# Shaping a minibinder for dephospho-CoA kinase

The target is a GTP-dependent dephospho-CoA kinase from unclassified Aenigmarchaeota. The site spans helices and loops, mixing leucines with charged and polar side chains.

Target sequence: MILNRTYKLPEELRDEFRKPYGKLYTNPDDIKSQLKGKKVVCVGDVISANTLKAGIEPDIIVFDLKKHRKEVDGKTRRLLENFTGRIIKVENPSGMITKEFWEAVKNSLKSDEPVKIIVEGEEDLAVTPFIMEGDCDTVILYGLMDKGFVLVNINKDIKEKVRKLLERMN

Starting binder, 86 residues: NEEERLRGRIFAFIVALQDLLDDGQEERAEEIFEEYAEENNSELFNELFLREVRRMMEEAEEEGDERAEEQLAFIRELFERFLRRQ

The two are predicted to dock like this:
């Protein structure tokens, strides 16, 4: 099955995408033990910054290029800028997963060095290519609303759930 | 490289201390600093920590950010106290 193509979110799937793919947390300190020995992916500027402040070193951080939302402050921007990593820049319009973004995800997971994926647009669906391309040695942290984040452990069940959702996208 | 990664971690830690100081949690900031410094103690870490604090203080002074200057002076004193105990 070819997974790395452009997807568009149908309106009828919005509620299914609002359901978290894992347990919700508010403080990265509470999940440090779950990250031992894992490749750590952070999707979103807030969760990336808070993870870094907690002393956790992610392998991959994903955030948008323009930083035009009011909640992105100067400290958050500097934290993300100071994260050392290979830079991959991609376009990903809201409500989409572009082929280019999917390829960036694949490349980041193969990297021996930390990676920054800088997105022009939004990362609403960014967690799904990481679930599909990652394995049980990968943990994904992504923001949900403004106050929390979700920890995703990748397994066959979550991959199957995401695969079925992707098959319903155009 | 590893030195740049360590510098980034140090920057993030200093920002975390500043957040605690902004919340009025001076004792918690001191406690966390001492744990962090003990866990990471090395010649390279100590050099990079001092360098980063100095750099951030210079930026705060240039921007006229008196709050940050005070926070960083407090953090520098914690670091200097730690070094004297070595």
């Amino acid at each position: 099955m070819i997974l790395n193509r452009t997807y568009k979110l149908p309106e009828e799937l919005r509620d299914e995408f609002r359901k978290p793919y894992g347990k919700l947390y508010t403080n990265p300190d509470d999940i440090k033990s779950q990250l031992k020995g894992k490749k750590v992916v952070c999707v979103g500027d807030v969760i990336s910054a808070n993870t870094l402040k907690a002393g956790i070193e992610p392998d991959i951080i994903v955030f948008d290029l323009k930083k035009h939302r009011k909640e992105v402050d100067g400290k958050t921007r500097r934290l993300l800028e100071n994260f050392t990593g290979r830079i991959i820049k991609v376009e990903n319009p809201s409500g989409m997963i572009t082929k280019e973004f999917w390829e960036a995800v694949k490349n980041s997971l193969k990297s021996d060095e930390p990676v920054k994926i800088i997105v022009e647009g939004e990362e609403d669906l960014a967690v799904t290519p990481f679930i599909m391309e990652g394995d049980c040695d990968t943990v994904i942290l992504y923001g949900l609303m403004d106050k929390g984040f979700v920890l995703v452990n990748i397994n066959k069940d979550i991959k199957e759930k995401v695969r079925k959702l992707l098959e319903r996208m155009n | 490289n590893e030195e740049e990664r360590l510098r980034g971690r140090i920057f993030a830690f200093i920002v975390a201390l500043q957040d605690l100081l902004d919340d009025g949690q001076e004792e918690r900031a001191e406690e966390i600093f001492e744990e962090y410094a003990e866990e990471n103690n090395s010649e390279l870490f100590n050099e990079l920590f001092l360098r980063e604090v100095r750099r951030m203080m210079e930026e705060a002074e240039e921007e006229g950010d008196e709050r940050a200057e005070e926070q960083l002076a407090f953090i520098r004193e914690l670091f200097e106290r730690f070094l004297r105990r070595q």

The target presents Leu52, Lys53, Lys75, Arg78, Leu79 and Asn82 on helices, and Glu57 and Thr84 on loops. The binder meets them mainly with helix 1. All structures and binding outcomes here are computed predictions, not assay measurements.

Each mutant is built from and compared with the reference, the best design so far. Replacements are always in the binder.

## Helix 1 and its supporting scaffold

What does Gln18Glu do, given that Gln18 only grazes the target's Lys75? Predicted affinity is about unchanged, and the starting design remains the reference. Glu18 packs against Lys75 and forms a salt bridge, but the cost of pulling both charges away from water may cancel the benefit.

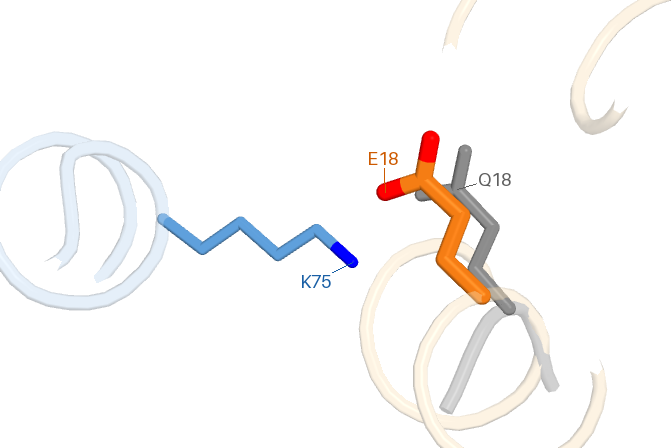
Gln18Glu beside target Lys75, with the old side chain gray, the new one orange and the target blue. Each close-up shows one of several predicted models, with close polar atoms joined by dashes; the text goes by what most predictions agree on, which may be fewer bonds.

How does Val53Ile fare, at a helix 3 position with no lasting target contact? It outperforms the starting design in silico and becomes the reference. The binder's Ile53 makes no steady target contact either, so the interface does not explain the gain. Better packing within the binder is one possibility.

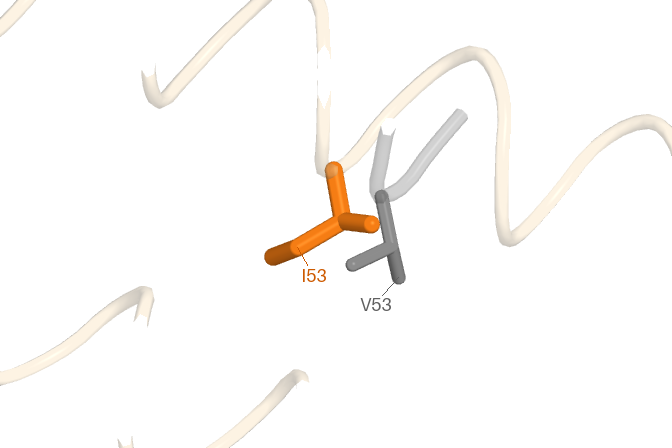
Val53Ile, with no target residue near enough to draw.

What happens with Ala16Gly, which removes a methyl group resting against the target's Lys53? This replacement is expected to reduce affinity sharply and is dropped. Gly16 scarcely reaches the lysine. Lost packing and glycine's tendency to loosen helices may both contribute.

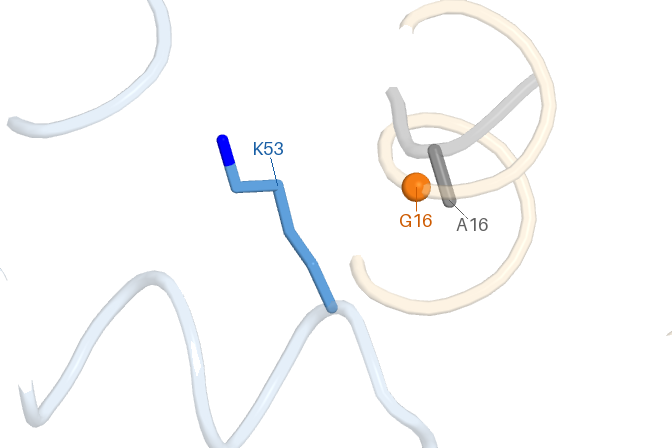
Ala16Gly beside target Lys53.

What comes of combining Arg5Gln, Leu48Ile and Phe79Leu? Arg5 forms a salt bridge with the target's Glu57, while the other two have no steady target partner. The mutant underperforms in silico, so the reference stands. Gln5 lies against target Thr84 instead. Losing the charge pair is a plausible cause, though the two scaffold replacements could also matter.

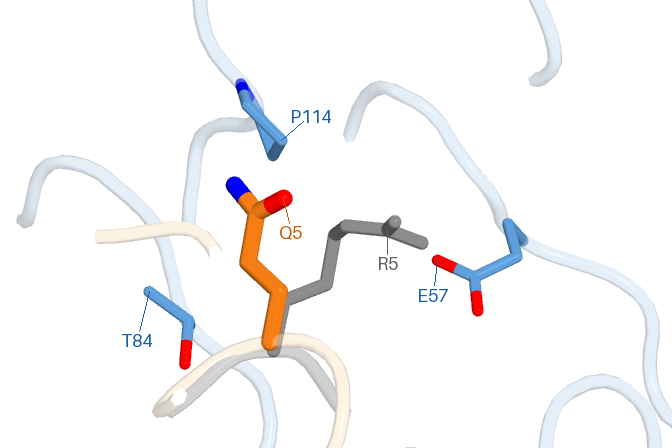
Arg5Gln with target Glu57, Thr84 and Pro114.

What is the effect of Arg54Glu, a charge reversal at a helix 3 residue with no regular target contact? Expected affinity stays about level, and the replacement is not kept. Glu54 also finds no steady target partner, which probably explains the tolerance.

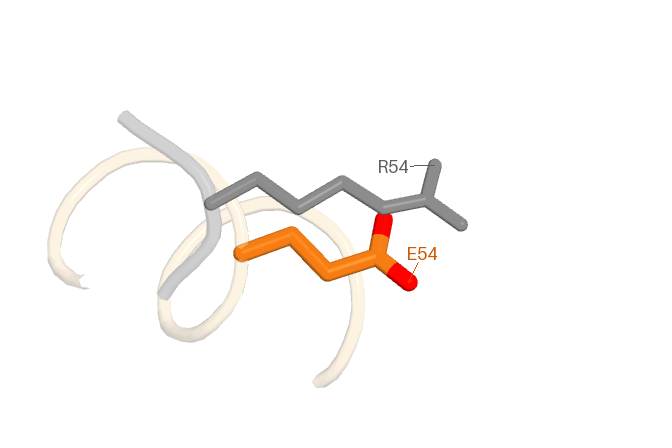
Arg54Glu, with no target residue within drawing range.

## Around the target's Arg78, Leu79 and Asn82

How do Arg5Ser, Phe11Ile and Gln18Glu work together? In the reference, Arg5 pairs with target Glu57, Phe11 lies across target Arg78, Leu79 and Asn82, and Gln18 brushes target Lys75. In silico, the mutant underperforms by a wide margin and is discarded. Ser5 hardly reaches Glu57, Ile11 loses Leu79, and Glu18 packs against Lys75 without a salt bridge. New contacts from binder Arg7 and Met56 do not compensate. Since Gln18Glu alone was neutral earlier, suspicion falls on the lost charge pair, the lost ring, or both.

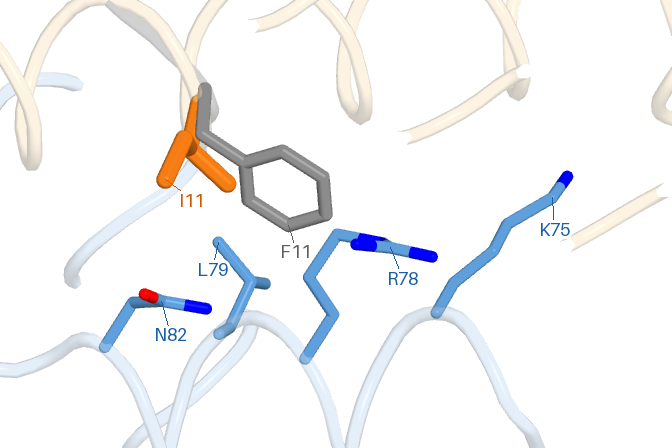
Phe11Ile among target Lys75, Arg78, Leu79 and Asn82.

What does Gly8Ala change, where glycine only skims the target's Asn82? The mutant roughly matches the reference in silico and is not adopted. Ala8 does settle against Asn82, but this small contact appears to add little by itself.

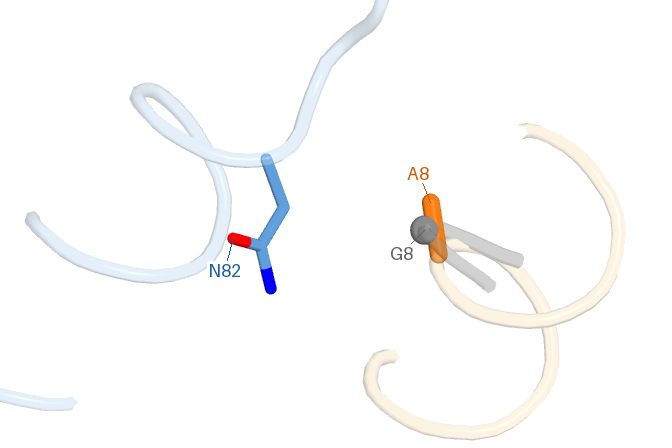
Gly8Ala beside target Asn82.

What if Gly8Ala comes with Phe11Tyr and Arg67Gln? Gly8 skims target Asn82, Phe11 covers target Arg78, Leu79 and Asn82, and Arg67 on helix 4 has no steady target contact. The combination is expected to enhance affinity and becomes the reference, with Val53Ile retained. Ala8 now packs against Asn82, Tyr11 keeps Arg78 and Leu79, and Gln67 remains off the interface. Tyrosine preserves a flat ring suited to arginine and leucine side chains while adding a polar tip. It may be responsible, but no mutant separates it from Arg67Gln or from cooperation with Ala8.

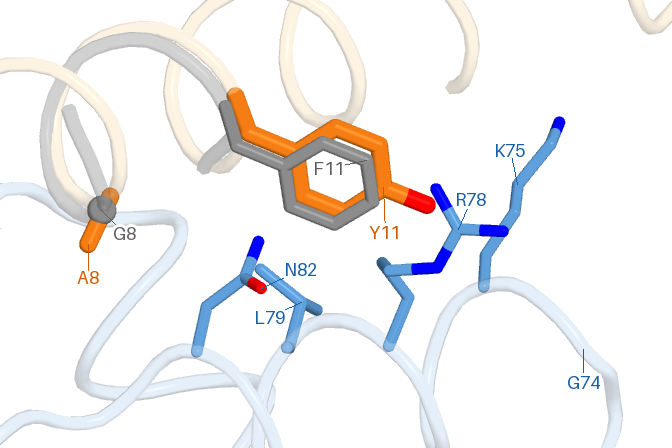
Phe11Tyr and Gly8Ala with target Lys75, Arg78, Leu79 and Asn82.

## Around the target's Leu52, Lys53 and Glu57

Where do Arg9Tyr, Gln18Glu and Arg55Glu lead? Arg9 packs and pairs with target Glu57, Gln18 grazes target Lys75, and Arg55 sits near the like charge of target Arg78. Predicted affinity falls steeply, and the reference is kept. Tyr9 still lies against Glu57 but cannot form a salt bridge. Glu18 pairs with Lys75, Glu55 has no steady contact, and binder Glu52 pairs with Arg78. Those last changes look harmless or helpful, so losing Arg9's charge is the likeliest cause, though it is not isolated.

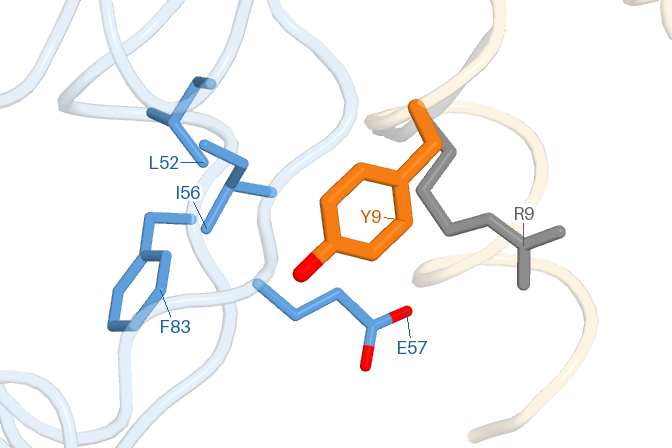
Arg9Tyr with target Leu52, Ile56, Glu57 and Phe83.

How does Ala16Gly behave in this reference, where Ala16 still rests on the target's Lys53? It again underperforms heavily in silico and is rejected. Gly16 makes only a glancing contact, and binder Val15 loses its packing against target Lys75. Binder Arg5 and Tyr36 gain contacts with target Pro114 and Gly55, respectively, suggesting a shift in how the binder sits.

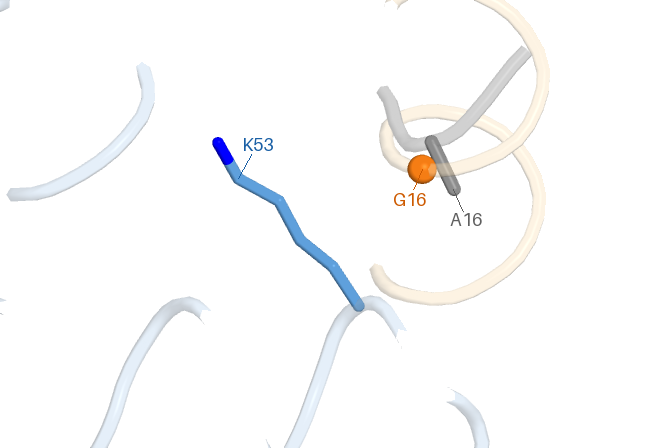
Ala16Gly next to target Lys53.

What happens when Glu27Ala and Glu35Lys accompany Ala16Gly? Ala16 leans on target Lys53, while neither helix 2 glutamate steadily meets the target. A large reduction in affinity is expected, and none of the replacements is kept. Ala27 and Lys35 find no lasting partners, and Gly16 gives up most of its contact with Lys53. The glycine alone could account for this result.

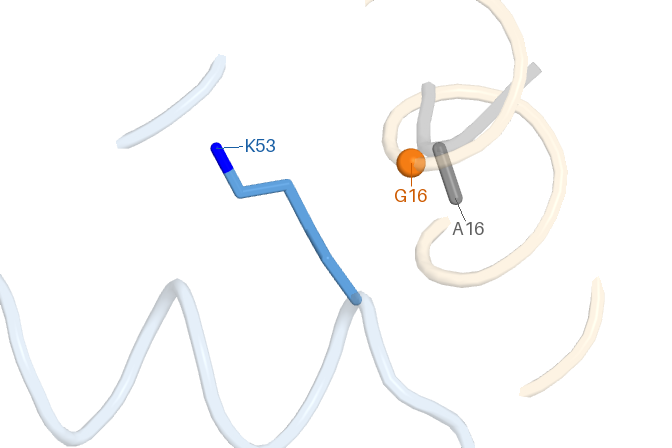
The Ala16Gly replacement and target Lys53.

What does Ala12Glu do, where alanine nestles against the target's Leu52? The mutant greatly underperforms in silico and is set aside. No reliable bound arrangement emerges, so its contacts are unknown. A longer, charged side chain probably fits poorly against this hydrophobic spot.

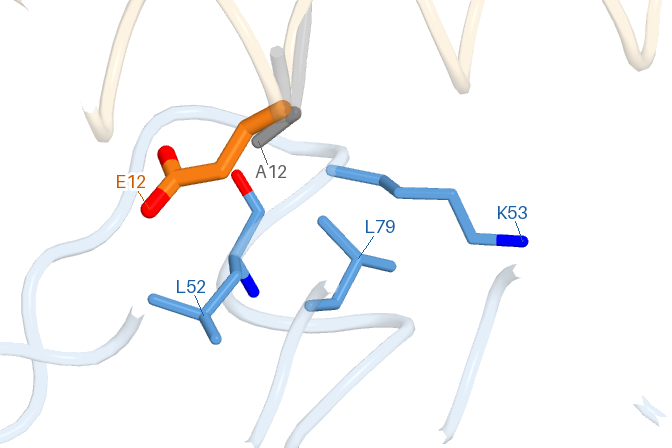
Ala12Glu with target Leu52, Lys53 and Leu79.

## Along the binding face and behind it

How does the binder respond to Arg5Lys, Tyr11Thr and Ala16Glu? Arg5 pairs with target Glu57, Tyr11 covers target Arg78 and Leu79, and Ala16 meets target Lys53. Together they are expected to reduce affinity severely, leaving the reference in place. The binder cannot be positioned with confidence. Losing the ring is a plausible cause, but either other replacement could contribute.

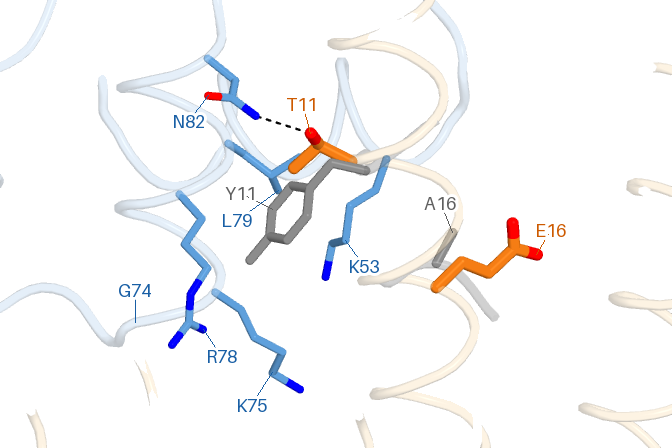
Tyr11Thr and Ala16Glu with target Lys53, Lys75, Arg78, Leu79 and Asn82.

What about Tyr11Gln alone, exchanging the ring on the target's Arg78 and Leu79 for an amide? This mutant falls far below the reference in silico and is not carried forward. Gln11 touches Leu79 and hydrogen-bonds to target Asn82, but leaves Arg78, while binder Ala8 loses Asn82. New salt bridges from binder Asp19, Asp22 and Glu63 do not rescue it. Broad aromatic packing seems to be worth more here than added polar contacts.

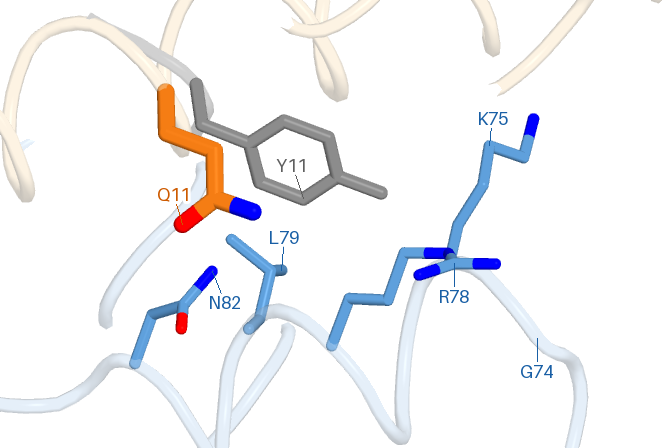
Tyr11Gln among target Lys75, Arg78, Leu79 and Asn82.

What follows from Phe13Leu, Leu50Glu and Glu70Ala, at positions without persistent target contacts? Computed affinity is essentially the same, and the reference stays. The new residues also remain off the interface, which may be why the set is tolerated.

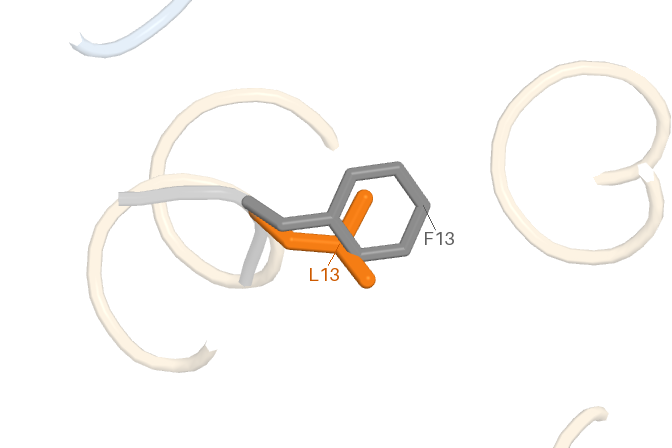
Phe13Leu, with no target residue close enough to show.

How do Glu4Asp, Ala16Trp and Asp22Asn fare? Glu4 and Asp22 lightly brush target Thr84 and Lys75, respectively, and Ala16 rests on target Lys53. The mutant underperforms in silico and is dropped. Asp4 still brushes Thr84, Asn22 loses contact, and Trp16 spreads over target Lys53 and Ala54. The bulky ring may disturb the seating of the helix, although aspartate at 4 and asparagine at 22 could share the blame.

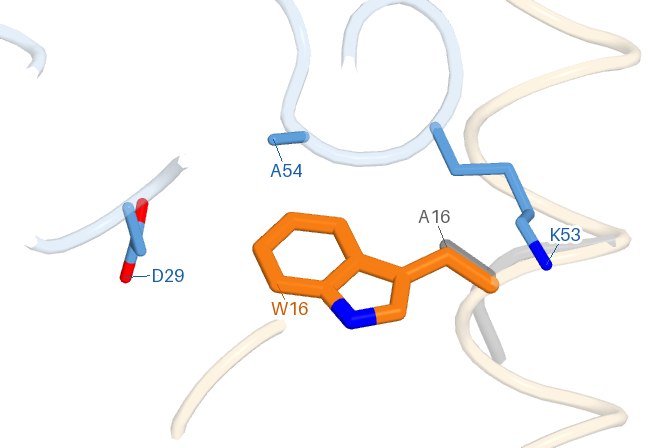
Ala16Trp with target Asp29, Lys53 and Ala54.

What results from Arg9Glu, Ala12Pro and Asp19His? Arg9 and Asp19 form salt bridges with target Glu57 and Lys53, respectively, and Ala12 sits on target Leu52. Affinity is predicted to drop greatly, so the mutant is rejected. No trustworthy complex is available to explain why. Glu9 could repel Glu57, proline could distort helix 1, and histidine removes the negative charge facing Lys53.

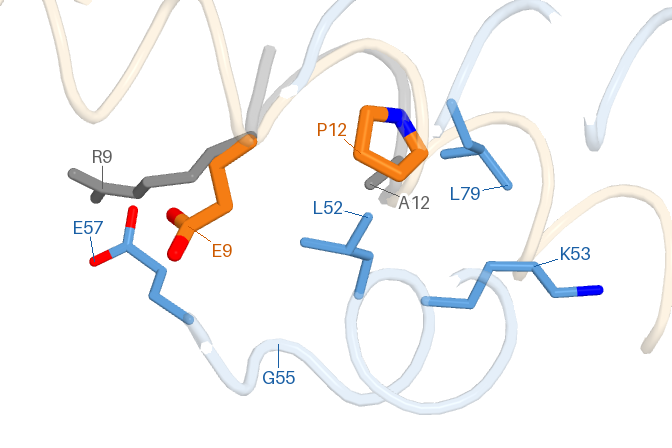
Ala12Pro and Arg9Glu laid onto the reference's pose, with target Leu52, Lys53, Glu57 and Leu79.

## The whole interface

The best design carries Gly8Ala, Phe11Tyr, Val53Ile and Arg67Gln. It outperforms the starting design in silico, and its interface is predicted with confidence.

Final sequence: NEEERLRARIYAFIVALQDLLDDGQEERAEEIFEEYAEENNSELFNELFLREIRRMMEEAEEEGDEQAEEQLAFIRELFERFLRRQ

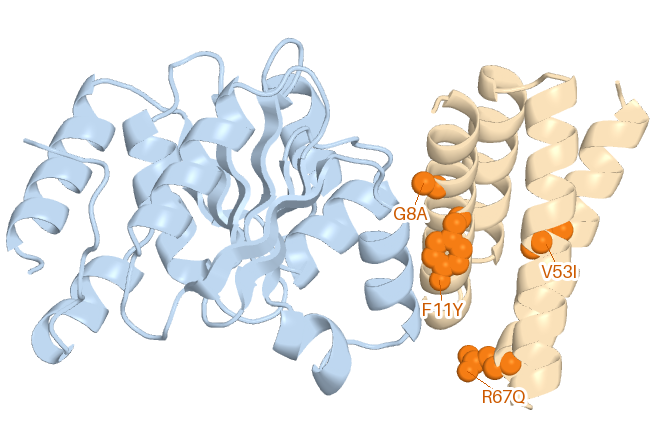
The final complex, with the target pale blue, the binder pale orange and side chains that differ from the start as orange spheres.

The predictions favor an intact helix 1 with compact side chains at its center: Ala12 against target Leu52, Ala16 against target Lys53, and Val15 between target Lys53 and Lys75. At position 11 they favor an aromatic ring over target Arg78 and Leu79. Ala8 fits against target Asn82 but brings no clear gain alone, whereas the binder's Ile53 helps without a steady target contact.

Around this center, the favored design matches charges: Arg5 and Arg9 with target Glu57, Asp19 with target Lys53, and Glu59 with target Arg78. Support for the first three comes from combined replacements, and Glu59 is never varied.

The predictions argue most directly against glycine at 16, glutamate at 12 and glutamine at 11. Less directly, they discourage proline at 12, bulky or acidic residues at 16, and giving up either arginine facing Glu57. They favor preserving close packing over simply adding salt bridges.